# Nanobody Design Against a Bacillaceae Cupin Domain-Containing Protein

Target, a cupin domain-containing protein: MTIKKAEESQTFNDARFTKNILFKEEGTTAFILNFLPGQTLPPHPHPGAHVYLFVMEGSGICTIDNEKHDISAKDVIHCEDKQILSVENNGHAPLSIYVVLAKKS

Starting nanobody, numbered sequentially along its chain: QVQLQESGGGLVQSGGSLRLSCAASRNTFRILWMGWYRQAPGNQRELVASILASGIRYYVDSVKGRFTISRDIAENTVYLQMNSLNPEDTAVYYCKGLFRSSKKTESYWGKGTQVTVSS

Modelled complex:
């Protein structure tokens, strides 16, 4: 059993979003993405893996295959491996998202 | 550990001004983002103004042109100048700060300061 305090992985950088890996196991990677206002995660797929996102704090826009969705704290999102995912903090406060990449069986 | 201390609240008549201060207890931390929130009884806290490390500022529409956020980097202090106050500005005002040390980022809330605007 390993317990980590999520707030310790809510680190931010002026220049770009941050990615802090919490757990990396065979077939599964869990991490936190952190965005100051105006920062973005560029569009990209996750070949071979389901992507599960949980918005910890803040708000923003999650785009999946060119469809924009407003997201906010407590939202849970699923993205298929071939879908193109991007995230933008278009708000005015910090945004943190917990992410699990789960390899498809 | 960083602690945030708000000051400058009080009672003021409509049309008046107040200047709120939010001071961090340690000057070795770099401010990445600071925001002022307010909460009236029965409402959720709302973001009123914020400032990024870059100097980019935000104001909610209801205070735009009346409130000014600024900071003193040397003193690790953020200010909210509130002009042309009206009774709807009555609330507890809280500061929130996001701070970076060499290895981590920490987020802190202040304890709040009451602002009361009489008609």
């Amino acid at each position: 059993m390993t317990i980590k305090k999520a707030e310790e992985s809510q680190t931010f950088n002026d220049a770009r979003f941050t990615k802090n890996i919490l757990f990396k196991e065979e077939g599964t990677t869990a991490f936190i993405l952190n965005f100051l206002p105006g920062q973005t995660l560029p569009p990209h797929p996750h070949p071979g893996a389901h992507v599960y996102l949980f918005v910890m704090e803040g708000s923003g826009i999650c785009t999946i295959d060119n469809e924009k969705h407003d997201i906010s704290a407590k939202d849970v999102i699923h993205c298929e491996d071939k879908q193109i995912l991007s995230v933008e903090n278009n708000g005015h406060a910090p945004l943190s998202i917990y992410v699990v990449l789960a390899k498809k069986s | 550990q960083v602690q945030l201390q708000e000051s400058g609240g009080g009672l003021v008549q409509s049309g008046g001004s107040l200047r709120l201060s939010c001071a961090a207890s340690r000057n070795t931390f770099r401010i990445l983002w600071m925001g002022w929130y307010r909460q009236a009884p029965g409402n959720q806290r709302e973001l009123v103004a914020s400032i990024l490390a870059s100097g980019i500022r935000y104001y909610v529409d209801s205070v735009k042109g009346r409130f000014t956020i600024s900071r003193d980097i040397a003193e690790n202090t953020v200010y909210l100048q509130m002009n042309s106050l009206n009774p709807e500005d009555t609330a507890v005002y809280y500061c929130k700060g996001l701070f970076r040390s060499s290895k981590k980022t920490e987020s802190y809330w202040g304890k709040g300061t009451q602002v009361t605007v009489s008609s």

Every structure and binding outcome here comes from computation rather than experiment.

## CDR2 and CDR3 at the target's loops

Design 1 carries Y58N and T105V, and its predicted affinity is greatly diminished versus the start, our first running best. Originally, Y58 in CDR2 rests against target H92, while T105 in CDR3 contacts target T11 and F12 and hydrogen-bonds to the F12 backbone. Valine matches threonine's size but lacks its hydroxyl, which may matter here. The variant has no reliable binding position, so neither mutation can be singled out.

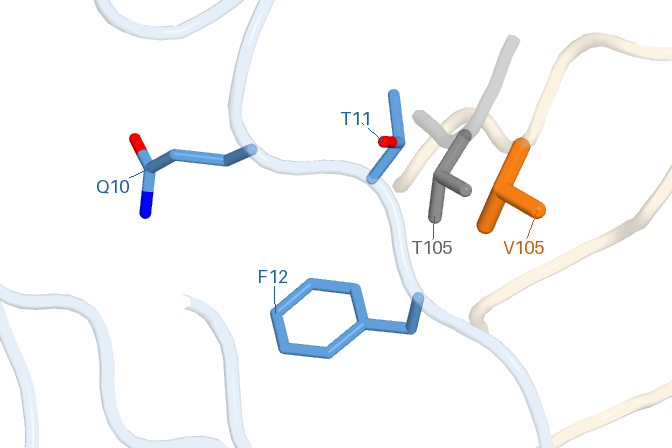
T105V near target Q10, T11 and F12, with the old side chain gray, the new one orange and target residues blue. In every panel, a dashed line is a polar contact in that particular model; the text follows the consensus of the predictions, so the two can differ.

Per the model, design 2, Y58L with L98I, probably impairs recognition of the target. L58 keeps the contact with target H92 and also reaches P37, while I98 in CDR3 meets target F12 and P94 just as leucine does. These contacts do not explain the decline.

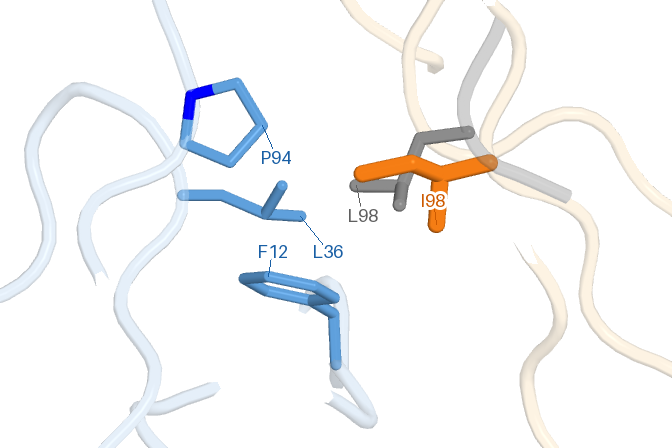
L98I beside target F12, L36 and P94.

With R30V and Y58Q in place, predicted binding falls sharply in design 3. R30 in CDR1 ordinarily forms a salt bridge with target D14, which uncharged valine cannot supply, and glutamine replaces the ring lying against target H92. Either loss could be why the nanobody cannot be placed with confidence.

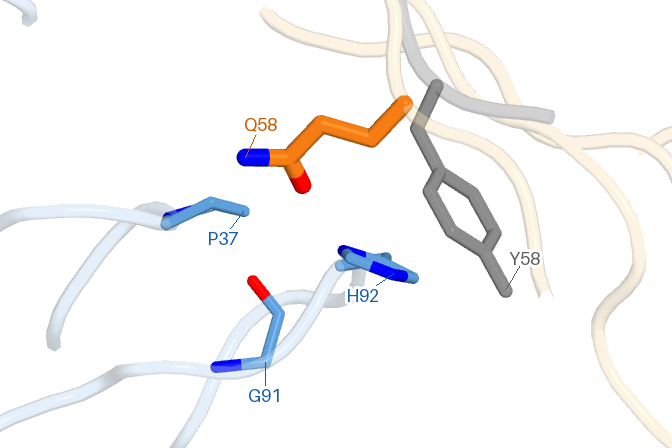
Y58Q near target P37, G91 and H92.

Design 4 combines L52I and R100H, and in silico its affinity declines relative to the running best. Position 52 in CDR2 still contacts target P37. In CDR3, however, arginine's hydrogen bond to the target F12 backbone gives way to a glancing touch from histidine, a plausible cost.

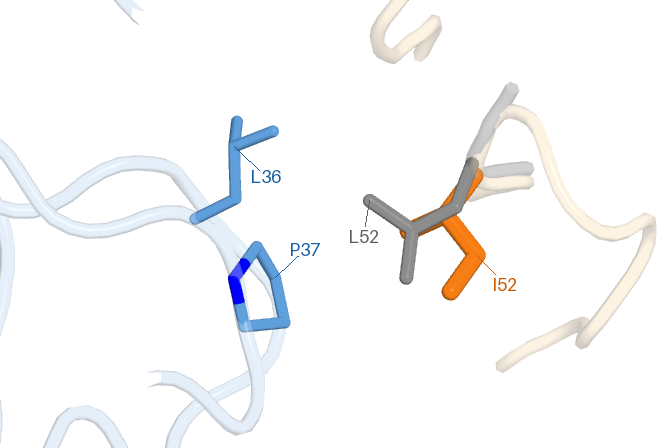
L52I beside target L36 and P37.

## The surface facing target F12, P37 and H92

Design 5 introduces L32T and Y58A, and its computed affinity is far below the running best. L32 in CDR1 normally lies against target F12 and D14, and Y58 against target H92. Both replacements offer less nonpolar surface, although no dependable complex emerges to show what they touch.

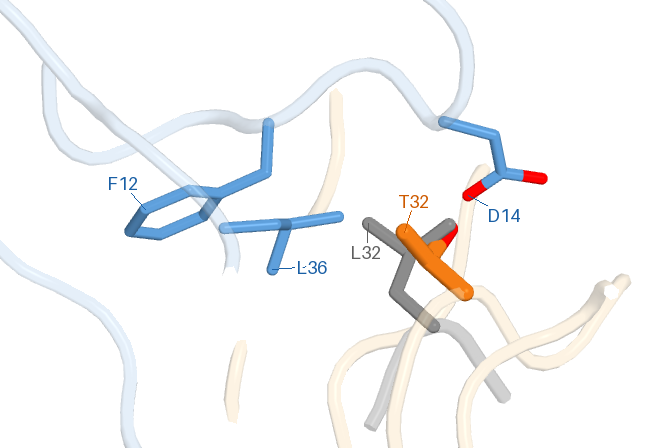
L32T near target F12, D14 and L36.

Per the model, S50Q with K96Y, design 6, probably weakens recognition. The nanobody sits differently: S50 in CDR2 hydrogen-bonds to the backbone of target H92, whereas Q50 bonds to that of target P43. In CDR3, position 96 trades a faint contact with target E57 for packing against target P47. New contacts need not make up for the arrangement they replace.

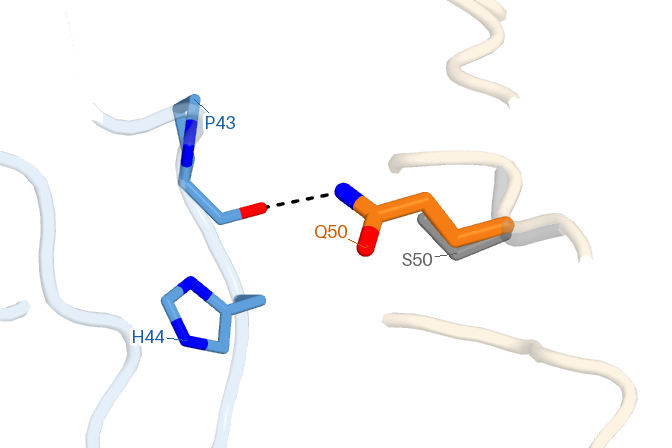
S50Q near target P43 and H44, with the old binder laid onto the new pose.

With L52W and L98I in design 7, predicted binding drops steeply. The original leucines cover target P37, F12 and P94, while the variant finds no convincing position. Tryptophan may be too bulky beside the target's P37, but its effect is not isolated.

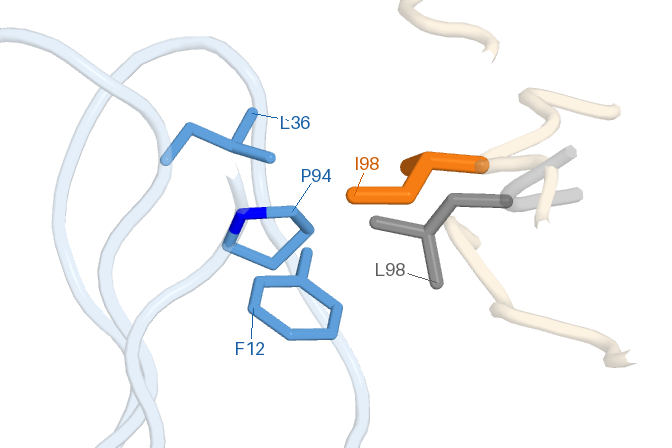
L98I with target F12, L36 and P94.

Design 8 carries Y58G and S102G, and in silico its affinity improves over the running best. G58 only grazes target H92, but the backbone of binder Y59 now hydrogen-bonds to that histidine, and framework L47 gains contact with target A93. Position 102 in CDR3 has no lasting target contact before or after. Glycine's backbone freedom may allow a fit that asparagine, leucine, glutamine and alanine at 58 do not, though each comes with a second mutation. Both glycines are carried forward.

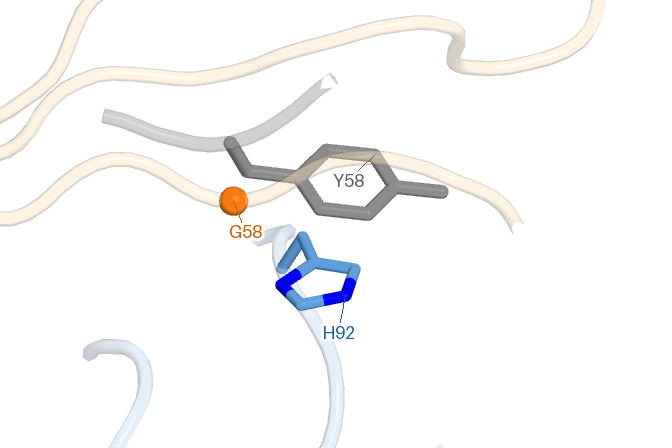
Y58G beside target H92.

Design 9 makes W33Q and L52S, and its predicted affinity is much diminished versus the new running best. W33 in CDR1 spans target P37, A93 and P94 and hydrogen-bonds to the H92 backbone, while binder L52 also leans on P37. Smaller polar side chains probably cover these nonpolar residues poorly, and the model cannot settle on a complex.

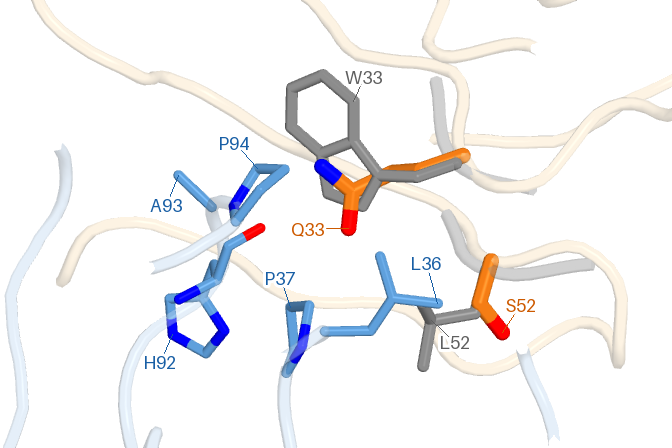
W33Q and L52S near target L36, P37, H92, A93 and P94, with the variant laid onto the earlier design's pose.

Per the model, design 10, S50Q with Y59T, probably impairs recognition severely. Both original CDR2 residues hydrogen-bond with target H92, and the variant's placement is too uncertain to read. Y59 bonds through its backbone, which threonine also has, so suspicion leans toward the longer side chain at 50. That fits design 6, though S50Q is never tested alone.

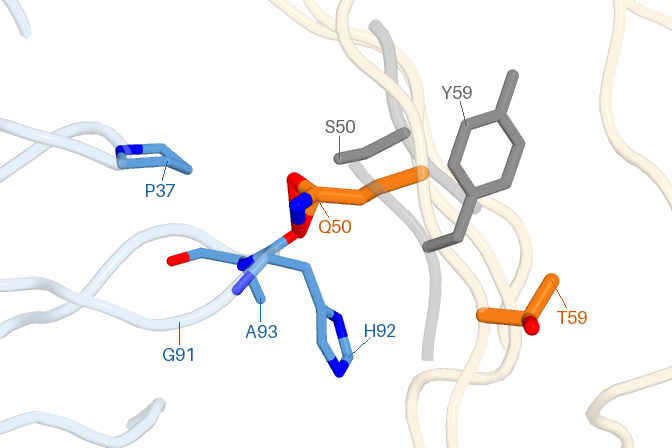
S50Q and Y59T near target P37, G91, H92 and A93.

## In and around the target's T11 to D14 stretch

With K103L and T105M in CDR3, predicted binding falls in design 11. Position 103 gives up a slight touch on target T11. M105 still contacts target T11 and F12 but loses the hydrogen bond to the F12 backbone, while binder R100 regains one there. As with valine in design 1, the missing hydroxyl at 105 may be the cost.

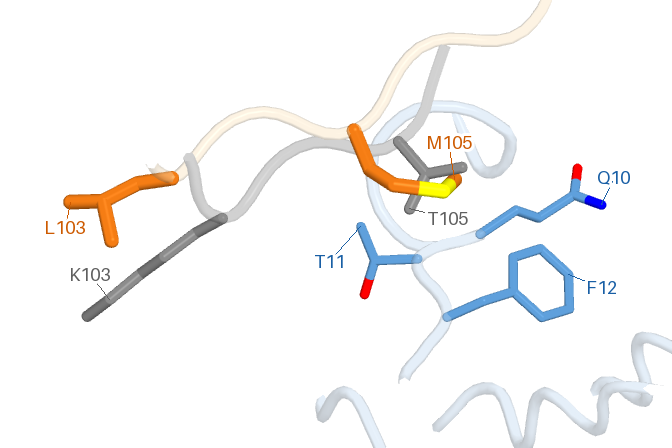
T105M and K103L near target Q10, T11 and F12.

Design 12 pairs T28I with L98I, and in silico its affinity is on par with the running best. Position 28 in CDR1 has no stable target contact either way, and I98 preserves the packing against target F12 and P94. A salt bridge appears between binder K96 and target E57 without a net gain. L98I thus looks tolerable, hinting that its partners account for the declines in designs 2 and 7. Neither mutation is kept.

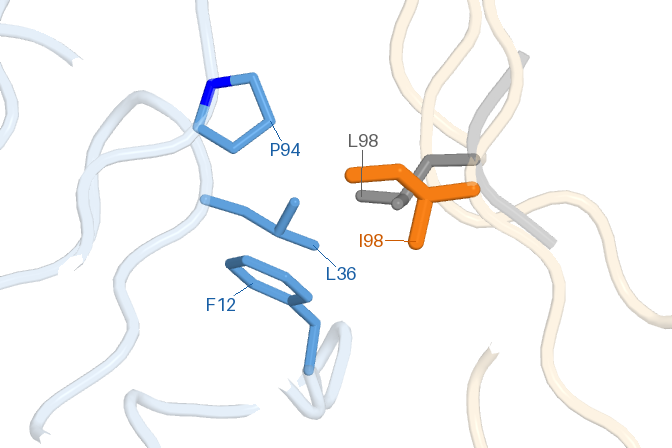
L98I alongside target F12, L36 and P94.

Design 13 introduces R100N and T105S, and its predicted affinity is improved over the running best. R100 only brushes target F12 and N13 in that design, whereas the shorter N100 hydrogen-bonds to the F12 backbone. S105 retains a hydroxyl, the bond to that same backbone and contact with target T11, but stops packing against F12. Binder L32 also loses contact with target D14. Compact polar side chains seem to suit this backbone well enough to offset the lost packing, and both mutations are carried forward.

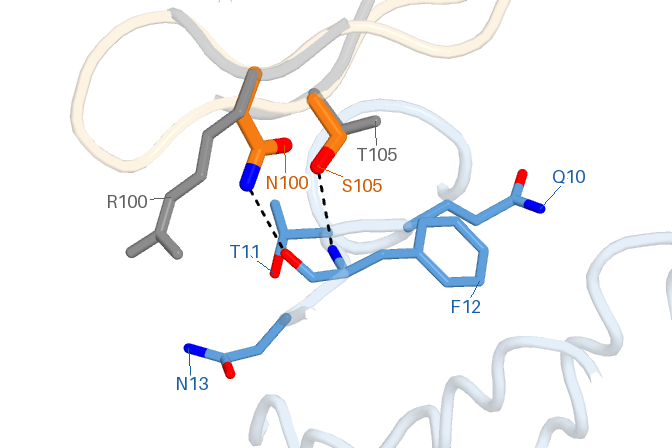
T105S and R100N near target Q10, T11, F12 and N13.

Per the model, L52T with A53I in CDR2, design 14, probably impairs recognition. T52 still meets target P37, and position 53 goes from skimming target D14 to pressing against it. Threonine may cover the proline less well, or isoleucine may shield the charged aspartate from water unfavorably.

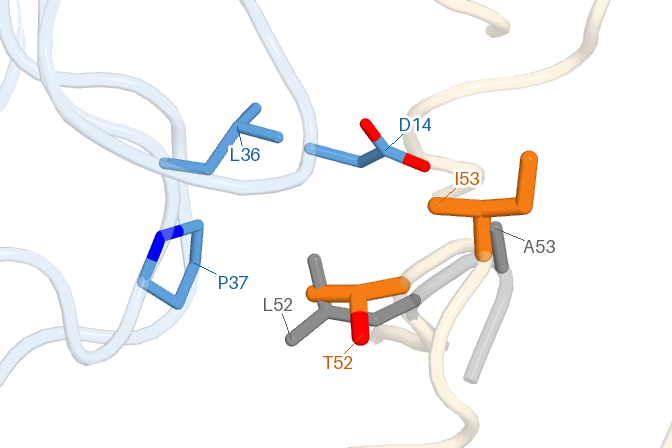
L52T and A53I near target D14, L36 and P37.

With S50N and L98F in place, design 15's predicted binding falls a long way. In the running best, S50 touches target H92 and bonds to its backbone, while L98 lies against target F12. Both replacements are larger and may crowd these sites, though there is no trustworthy complex to confirm it.

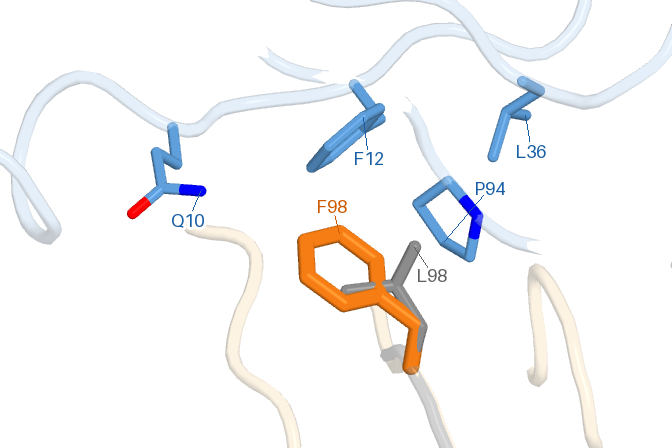
L98F near target Q10, F12, L36 and P94, with the variant laid onto the earlier design's pose.

Design 16 carries F99Y and E106Y, and in silico its affinity improves over the running best. One mutation adds a hydroxyl, and the other exchanges a negative charge for an aromatic ring. Neither CDR3 position contacts the target consistently before or after, so the contacts leave this gain unexplained. Both are kept.

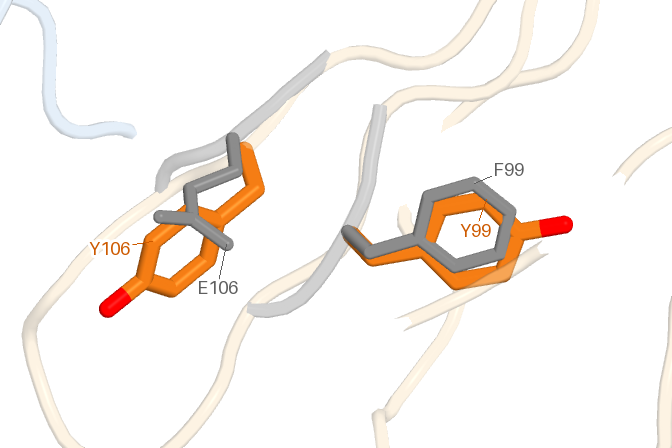
F99Y and E106Y, with no target residue close enough to be drawn.

## The whole interface

The overall best is design 16, which accumulates Y58G, F99Y, R100N, S102G, T105S and E106Y. Its interface is confidently modelled, and its predicted binding is far better than the start's.

Final nanobody: QVQLQESGGGLVQSGGSLRLSCAASRNTFRILWMGWYRQAPGNQRELVASILASGIRGYVDSVKGRFTISRDIAENTVYLQMNSLNPEDTAVYYCKGLYNSGKKSYSYWGKGTQVTVSS

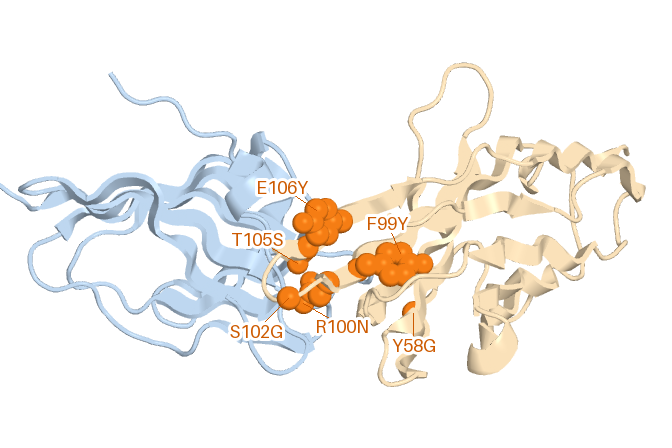
The final complex, with the target pale blue, the binder pale orange and side chains that differ from the start as orange spheres.

The predictions favor a binder that holds two patches of target loops. Around target P37, H92, A93 and P94, they favor a broad aromatic W33, leucines at 47 and 52, and a small hydrogen-bonding S50, with glycine at 58 and the Y59 backbone bonding to the target histidine. Along target T11, F12 and D14, they favor a positive R30 for the aspartate, leucines at 32 and 98 against the phenylalanine, and short polar N100 and S105 for its backbone. Binder Y99, G102 and Y106 accompany predicted gains without a clear contact role.

The predictions argue against enlarging binder position 50, replacing W33 or L52, putting an aromatic ring at 98, or removing the charge at 30 or the hydroxyl at 105. Because every design changes two residues, each of these single-position preferences remains an inference.